# Designing a minibinder against Large polyvalent protein associated domain-containing protein

Our target was Large polyvalent protein associated domain-containing protein: MDIHIKIVPHKEQRYNTVGDYWIEDGVIQIRVSEMGNEDYEFLTLDHEIHEIYLCLKRGIKFEDIDKFDMDFEKDRELGLYSFNDEPGDYKEAPYHREHQFASMIEEIVSSEYFR

The starting binder was: QDARELERRKALEEFLEYVSFIFREIRKGGSVTLSSEEAKELIRAMLKLEKAMQKEVFEEEER

Predicted starting complex, target first:
């Protein structure tokens, strides 16, 4: 299974997110937003790769992730969540467990990488 | 304890080498495609890291 990765302007993301992934014709697609800081882009990529691996391992469907994230973004626009709230932090997210682990690794990487 | 910490550090460093390679390739050409073989190497690194970290999270998943 091939993986195709790009860093793109944020406005080109499918919805308001800095990291996004889906499967297209048997290829995993990853998009990381340009953030004006390569370290943040690196950490985002690290997070998405790890989360994808864990989601595939547990059989989480990416379409279910997309639906939850898009509904969450709509609720944010309605004022139910702040700009700091991440959908994966909520137990209702189908990928909550995977998100927590990826976030833990990201924090460790941030500590080691930014010495 | 020391053996577990060494295993965690080795797994983390191996994983970071793959991510650093990916990032450098993207900077060269705007994107990168990992072949199935390259993806397998990345998966092996993540599996090692997951196992090294799993005991801290293991009990919650078993409940």
């Amino acid at each position: 299974m091939d993986i195709h990765i790009k860093i793109v302007p944020h406005k080109e993301q499918r919805y308001n997110t800095v990291g996004d992934y889906w499967i297209e014709d048997g290829v995993i697609q990853i998009r990381v937003s340009e953030m004006g800081n390569e370290d943040y882009e690196f950490l985002t990529l690290d997070h998405e790769i790890h989360e994808i691996y864990l989601c595939l391992k547990r059989g989480i469907k990416f379409e279910d992730i997309d639906k939850f994230d898009m509904d969450f973004e709509k609720d944010r626009e309605l004022g139910l969540y702040s700009f700091n709230d991440e959908p994966g932090d909520y137990k209702e997210a189908p990928y909550h467990r995977e998100h927590q682990f990826a976030s833990m690794i990201e924090e460790i990487v941030s500590s080691e990488y930014f010495r | 304890q020391d053996a577990r910490e060494l295993e965690r550090r080795k797994a983390l460093e191996e994983f970071l080498e793959y991510v650093s390679f990916i990032f450098r390739e993207i900077r060269k050409g705007g994107s990168v495609t990992l072949s199935s073989e390259e993806a397998k190497e990345l998966i092996r690194a993540m599996l090692k890291l997951e196992k090294a970290m799993q005991k801290e999270v293991f009990e919650e998943e078993e409940r």

All the structures and binding effects here came from computation, and none was measured.

## The binder's second helix and its strand

Round 1 put lysine in place of Gln54, a residue on the binder's second helix with no lasting target contact. Computed binding stayed about level, so the starting design remained our reference, the best design so far. The lysine sat near the target's Lys57, a meeting of like charges that apparently cost little.

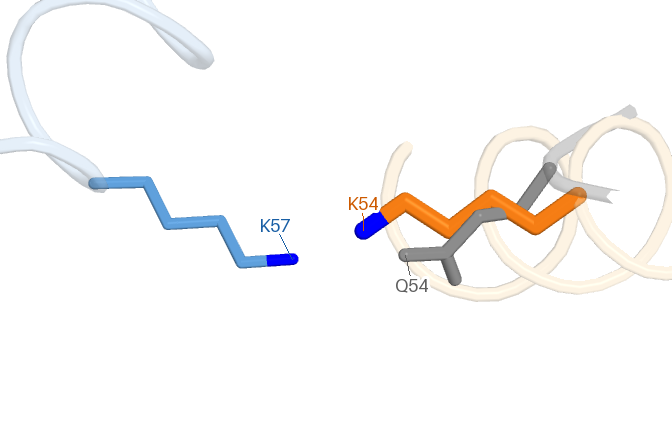
Lysine in place of Gln54 near target Lys57, with the old side chain gray, the new one orange and the target blue. In every panel, a dashed line is a polar contact in that particular model; the text counts only contacts that most of the models share.

Round 2 took us to the binder's strand, with tyrosine in place of Thr33, which only grazed target Asp2, Ile3 and His4. Predicted binding hardly moved. The tyrosine hydrogen-bonded to target Asp2 and lay against it, His4 and Val27. But binder Ser36 lost a hydrogen bond to Asp2, and binder Leu49 left target Ile105, so gains and losses may have cancelled.

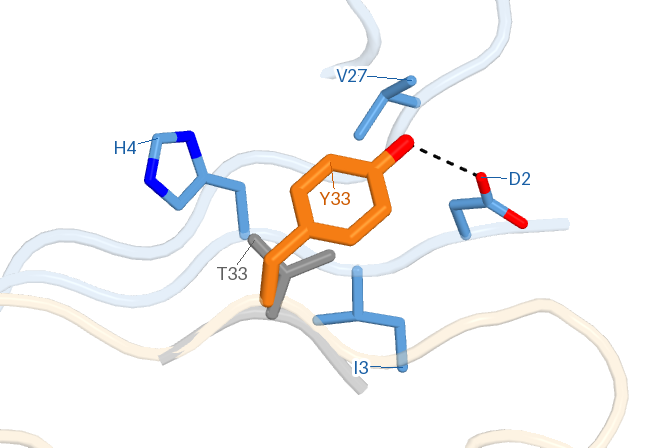
Tyrosine in place of Thr33, with target Asp2, Ile3, His4 and Val27.

Round 3 tried tryptophan in place of Met53, which rested on target Phe101, Ile105 and Ile108 from the second helix. Computed binding was essentially unchanged. The ring kept those partners and added Met104, while binder Phe15 lost target Asp46. Methionine probably covered this hydrophobic patch well enough already.

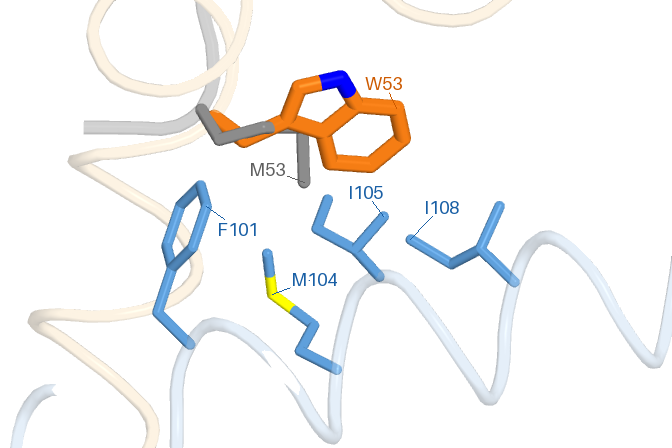
Tryptophan in place of Met53, with target Phe101, Met104, Ile105 and Ile108.

On the same helix, round 4 put valine in place of Met46, which touched target Ile49, His50 and Tyr53. Computed binding went up, and this became the reference. Notice that valine kept only His50 and Tyr53, and contacts were lost elsewhere too. The contacts did not explain the gain, though a compact, less flexible side chain may have fitted more easily.

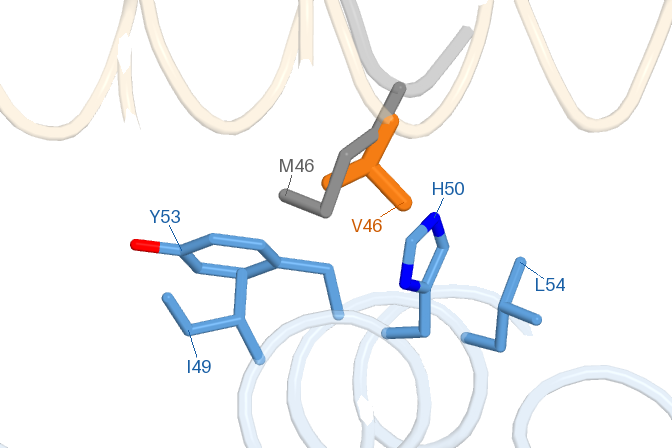
Valine in place of Met46, with target Ile49, His50, Tyr53 and Leu54.

## The target's C-terminal helix and N-terminal strand

Round 5 put glycine in place of Leu12, on the binder's first helix, where leucine brushed target Ile105, Ile108, Val109 and Tyr113. The replacement was predicted to diminish binding and was dropped. Glycine retained only a faint touch on Tyr113. It likely removed some hydrophobic cover, and its flexibility may have loosened the helix.

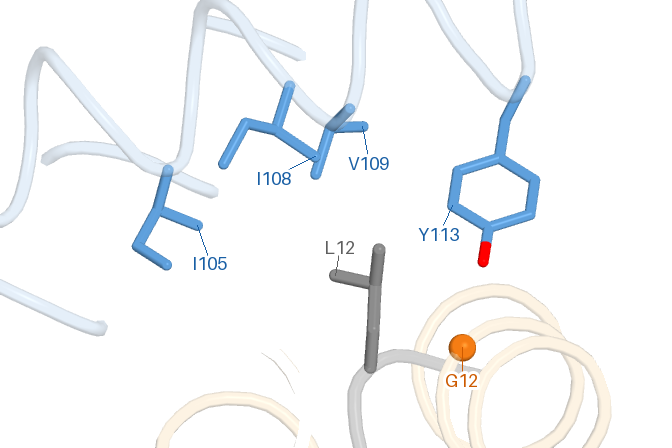
Glycine in place of Leu12, with target Ile105, Ile108, Val109 and Tyr113.

In round 6 we had isoleucine in place of Val32, a strand residue that met target Ile5 through both packing and a backbone hydrogen bond. Computed binding held steady. Both interactions survived, as you might expect from two beta-branched residues that suit strands.

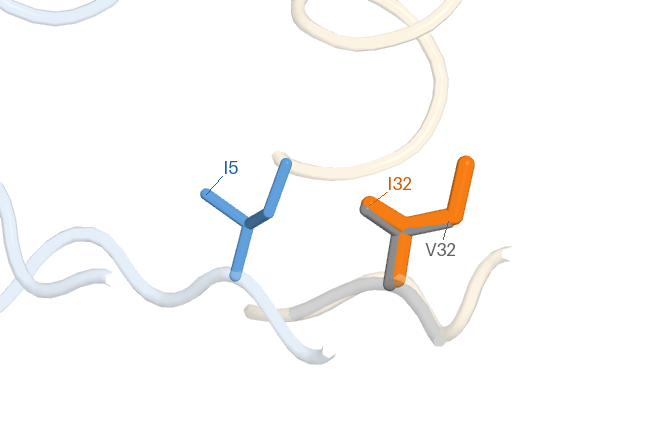
Isoleucine in place of Val32, with target Ile5.

Round 7 brought methionine in place of Val57, which scarcely reached target Met104 from the second helix. There was no real change in predicted binding. The longer side chain made the same marginal contact, suggesting a position on the fringe of the interface.

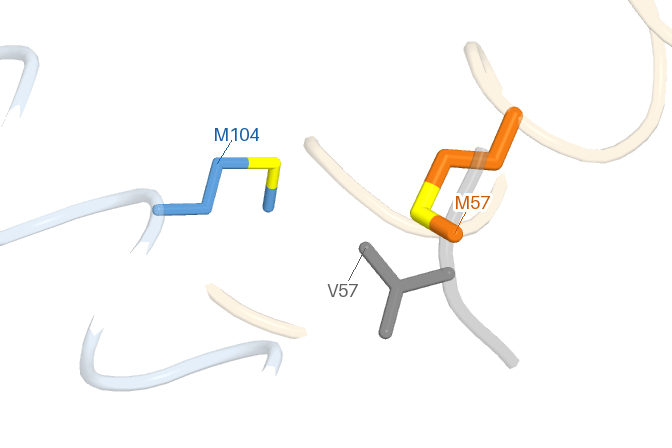
Methionine in place of Val57 near target Met104, with the old binder laid onto the new pose.

Round 8 put phenylalanine in place of Ala39, which sat against target Ile3 near the start of the second helix. Computed binding went down, and alanine stayed. The ring reached target Ile3, Ile28 and Leu56, but binder Leu34 lost its packing against Ile3. The added bulk may have crowded the paired strands.

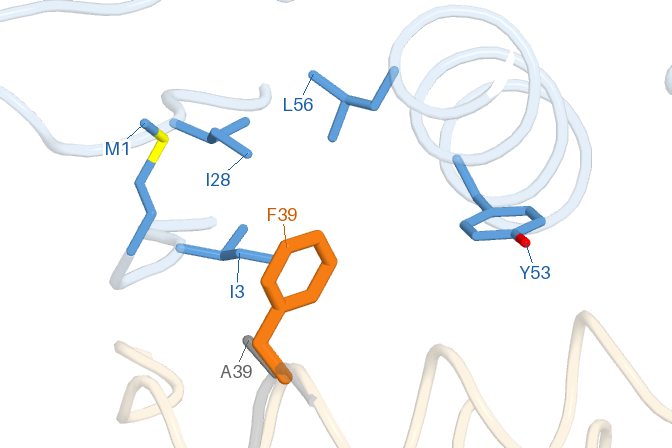
Phenylalanine in place of Ala39, with target Met1, Ile3, Ile28, Tyr53 and Leu56.

Round 9 tried methionine in place of Leu12, revisiting its light contacts with target Ile105, Ile108, Val109 and Tyr113. Predicted binding came out about the same. Methionine settled more fully against these residues, and binder Arg8 formed a salt bridge with target Glu112. Closer packing here apparently offered little beyond what leucine supplied.

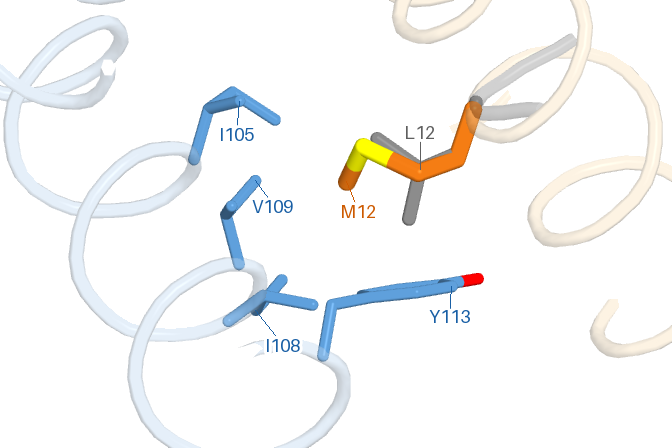
Methionine in place of Leu12, with target Ile105, Ile108, Val109 and Tyr113.

## The target's central helix and its flanks

Round 10 put phenylalanine in place of Ile43, which leaned on target Tyr53 from the second helix. This was predicted to boost binding, and it joined Val46 in the reference. The ring kept Tyr53 and added target Ile3, Ile28 and Ile52, probably filling a hydrophobic space between the target's strands and helix. Compare binder position 39, one turn away, where the same ring seemed to lack room.

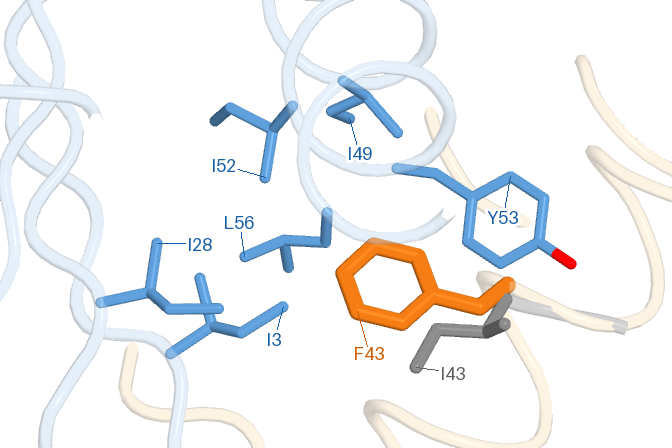
Phenylalanine in place of Ile43, with target Ile3, Ile28, Ile49, Ile52, Tyr53 and Leu56.

Round 11 gave us isoleucine in place of Leu12, which still only skimmed target Ile105, Ile108, Val109 and Tyr113. Computed binding barely shifted. Isoleucine and its binder neighbour Glu13 both came to rest on Tyr113. Leucine, methionine and isoleucine thus seemed interchangeable here, perhaps because each supplied the hydrophobic bulk that glycine lacked.

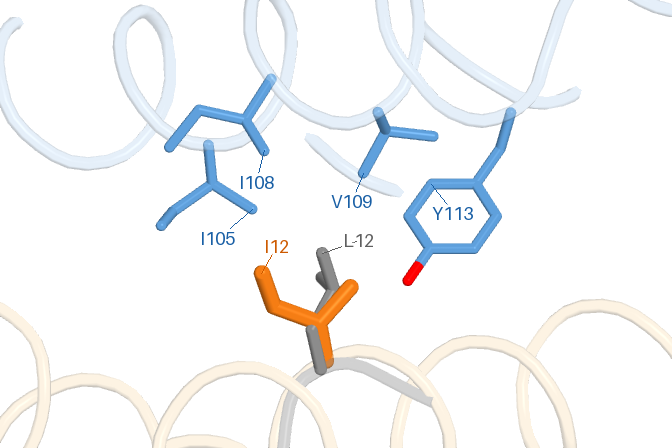
Isoleucine in place of Leu12, with target Ile105, Ile108, Val109 and Tyr113.

Round 12 put phenylalanine in place of Val19, which contacted target Phe42 and Leu45 from the first helix. Up went computed binding, giving us a new reference. The ring kept both partners and extended to target Asp46 and Ile49. Binder Arg27 gained a salt bridge to target Glu41, and binder Gly30 a backbone hydrogen bond to target Ile7. Broader coverage of the helix, with these additions, plausibly outweighed contacts lost by binder Phe15 and Ile22.

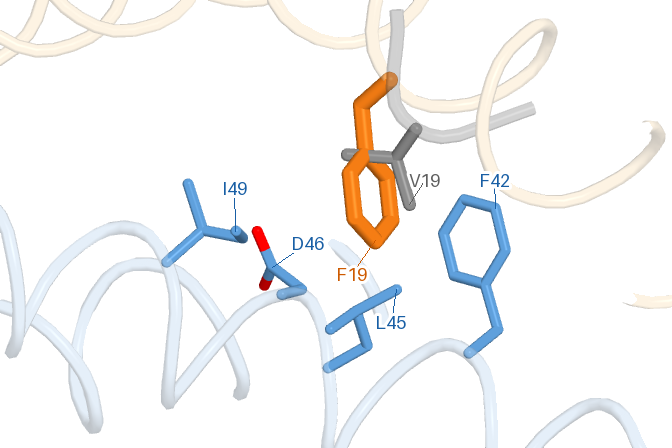
Phenylalanine in place of Val19, with target Phe42, Leu45, Asp46 and Ile49.

Round 13 repeated tyrosine in place of Thr33, which in this reference still hardly met target Asp2, Ile3 and His4. Again, predicted binding stayed level. Tyrosine hydrogen-bonded to Asp2 and lay against it and His4. Such polar contacts may have done little more than replace interactions with water.

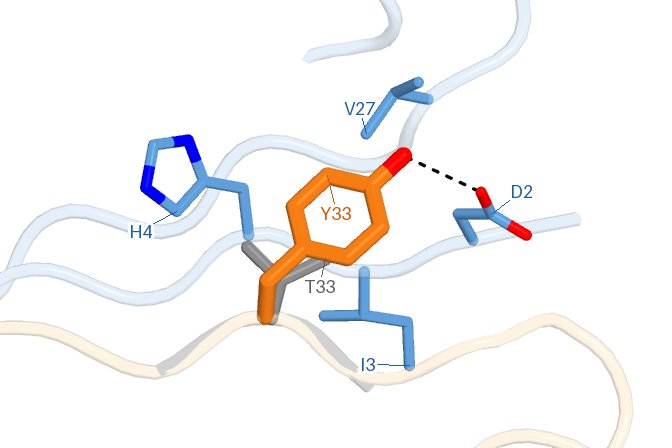
Tyrosine in place of Thr33, with target Asp2, Ile3, His4 and Val27.

Round 14 tried histidine in place of Glu50, a second-helix residue that touched target Leu54 and Phe101 and formed a salt bridge with Lys57. Computed binding was much the same. The new ring hydrogen-bonded to the target's own His50 and nestled against it, Tyr53, Leu54 and Phe101. Those contacts may have offset the lost salt bridge.

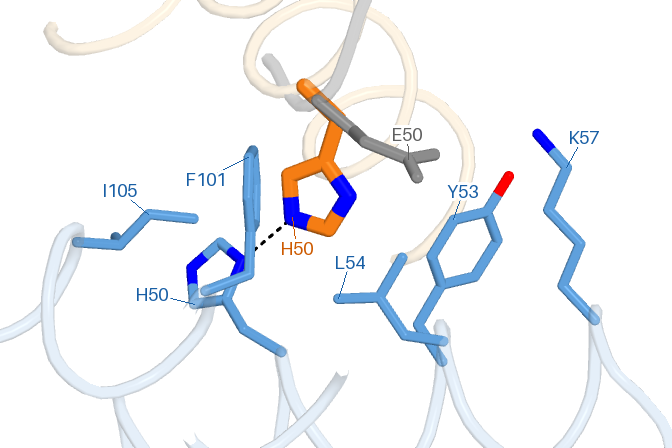
Histidine in place of Glu50, with target His50, Tyr53, Leu54, Lys57, Phe101 and Ile105.

## Along the binder's first helix

Round 15 put valine in place of Phe15, whose ring lay on target Ile49 and His50. Computed binding went down, so the reference kept phenylalanine. Valine only just reached His50; binder Phe19 also lost target Leu45, and binder Gly30 its bond to target Ile7. Despite some new contacts elsewhere, valine was probably too short to seat this helix as well.

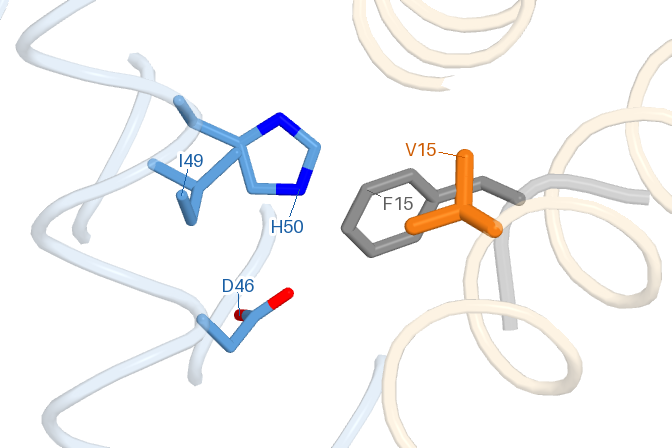
Valine in place of Phe15, with target Asp46, Ile49 and His50.

Round 16 brought glutamine in place of Arg27, which formed salt bridges with target Glu38 and Glu41. The replacement left predicted binding about where it was. Glutamine hydrogen-bonded to Glu38, suggesting that a neutral polar partner could serve as well as a positive charge.

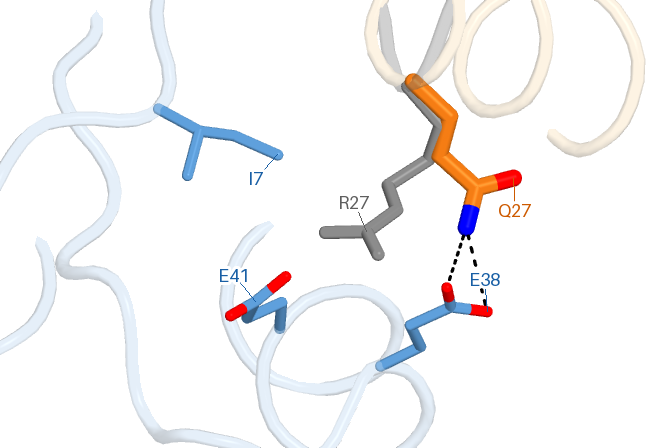
Glutamine in place of Arg27, with target Ile7, Glu38 and Glu41.

Round 17 put tryptophan in place of Leu16, which sat among target Phe42, Val109 and Tyr113. It was predicted to diminish binding and was set aside. Tryptophan kept those partners and added Phe114, but binder Phe15 traded target Ile49 for Asp46. The large ring may have nudged the helix into a poorer fit.

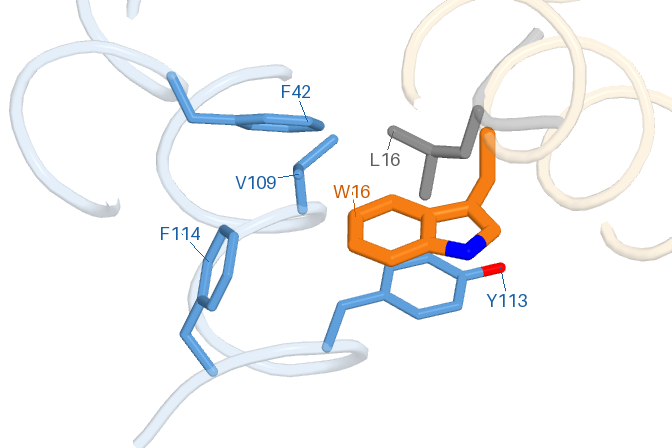
Tryptophan in place of Leu16, with target Phe42, Val109, Tyr113 and Phe114.

## The whole interface

The best design carried valine in place of Met46, phenylalanine in place of Ile43 and phenylalanine in place of Val19. Its computed binding was far above that of the start, and its interface was predicted with confidence.

Its sequence was: QDARELERRKALEEFLEYFSFIFREIRKGGSVTLSSEEAKELFRAVLKLEKAMQKEVFEEEER

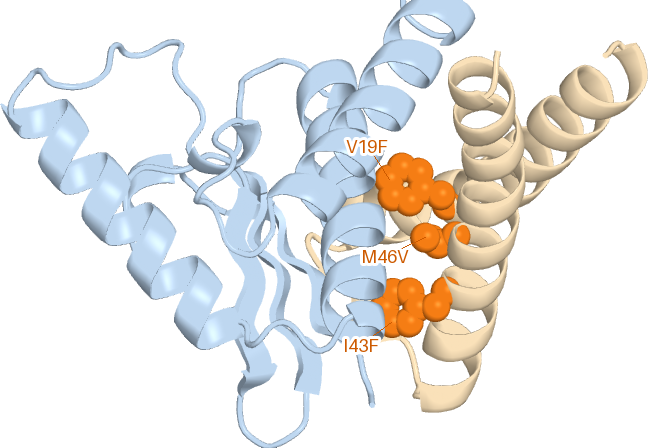
The final complex, with the target pale blue, the binder pale orange and the side chains that differ from the start as orange spheres.

So what did the predictions favor? Above all, they favored aromatic rings along the target's central helix: binder Phe15 on target Ile49 and His50, binder Phe19 across target Phe42, Leu45, Asp46 and Ile49, and binder Phe43 linking target Tyr53 to Ile3 and Ile28. Beside these rings, they preferred smaller binder residues, namely Leu16, Ala39 and Val46, along with a hydrophobic side chain at position 12.

The favored design also paired the backbones of binder Gly30, Val32 and Leu34 with target Ile7, Ile5 and Ile3. Binder positions 27 and 50 accepted either of the polar residues tried, and position 53 either methionine or tryptophan.

The predictions argued against glycine at binder position 12, shrinking Phe15, and bulky rings at positions 16 and 39. Extra contacts alone were a poor guide: added bulk raised computed binding only at positions 19 and 43, where there seemed to be room for it.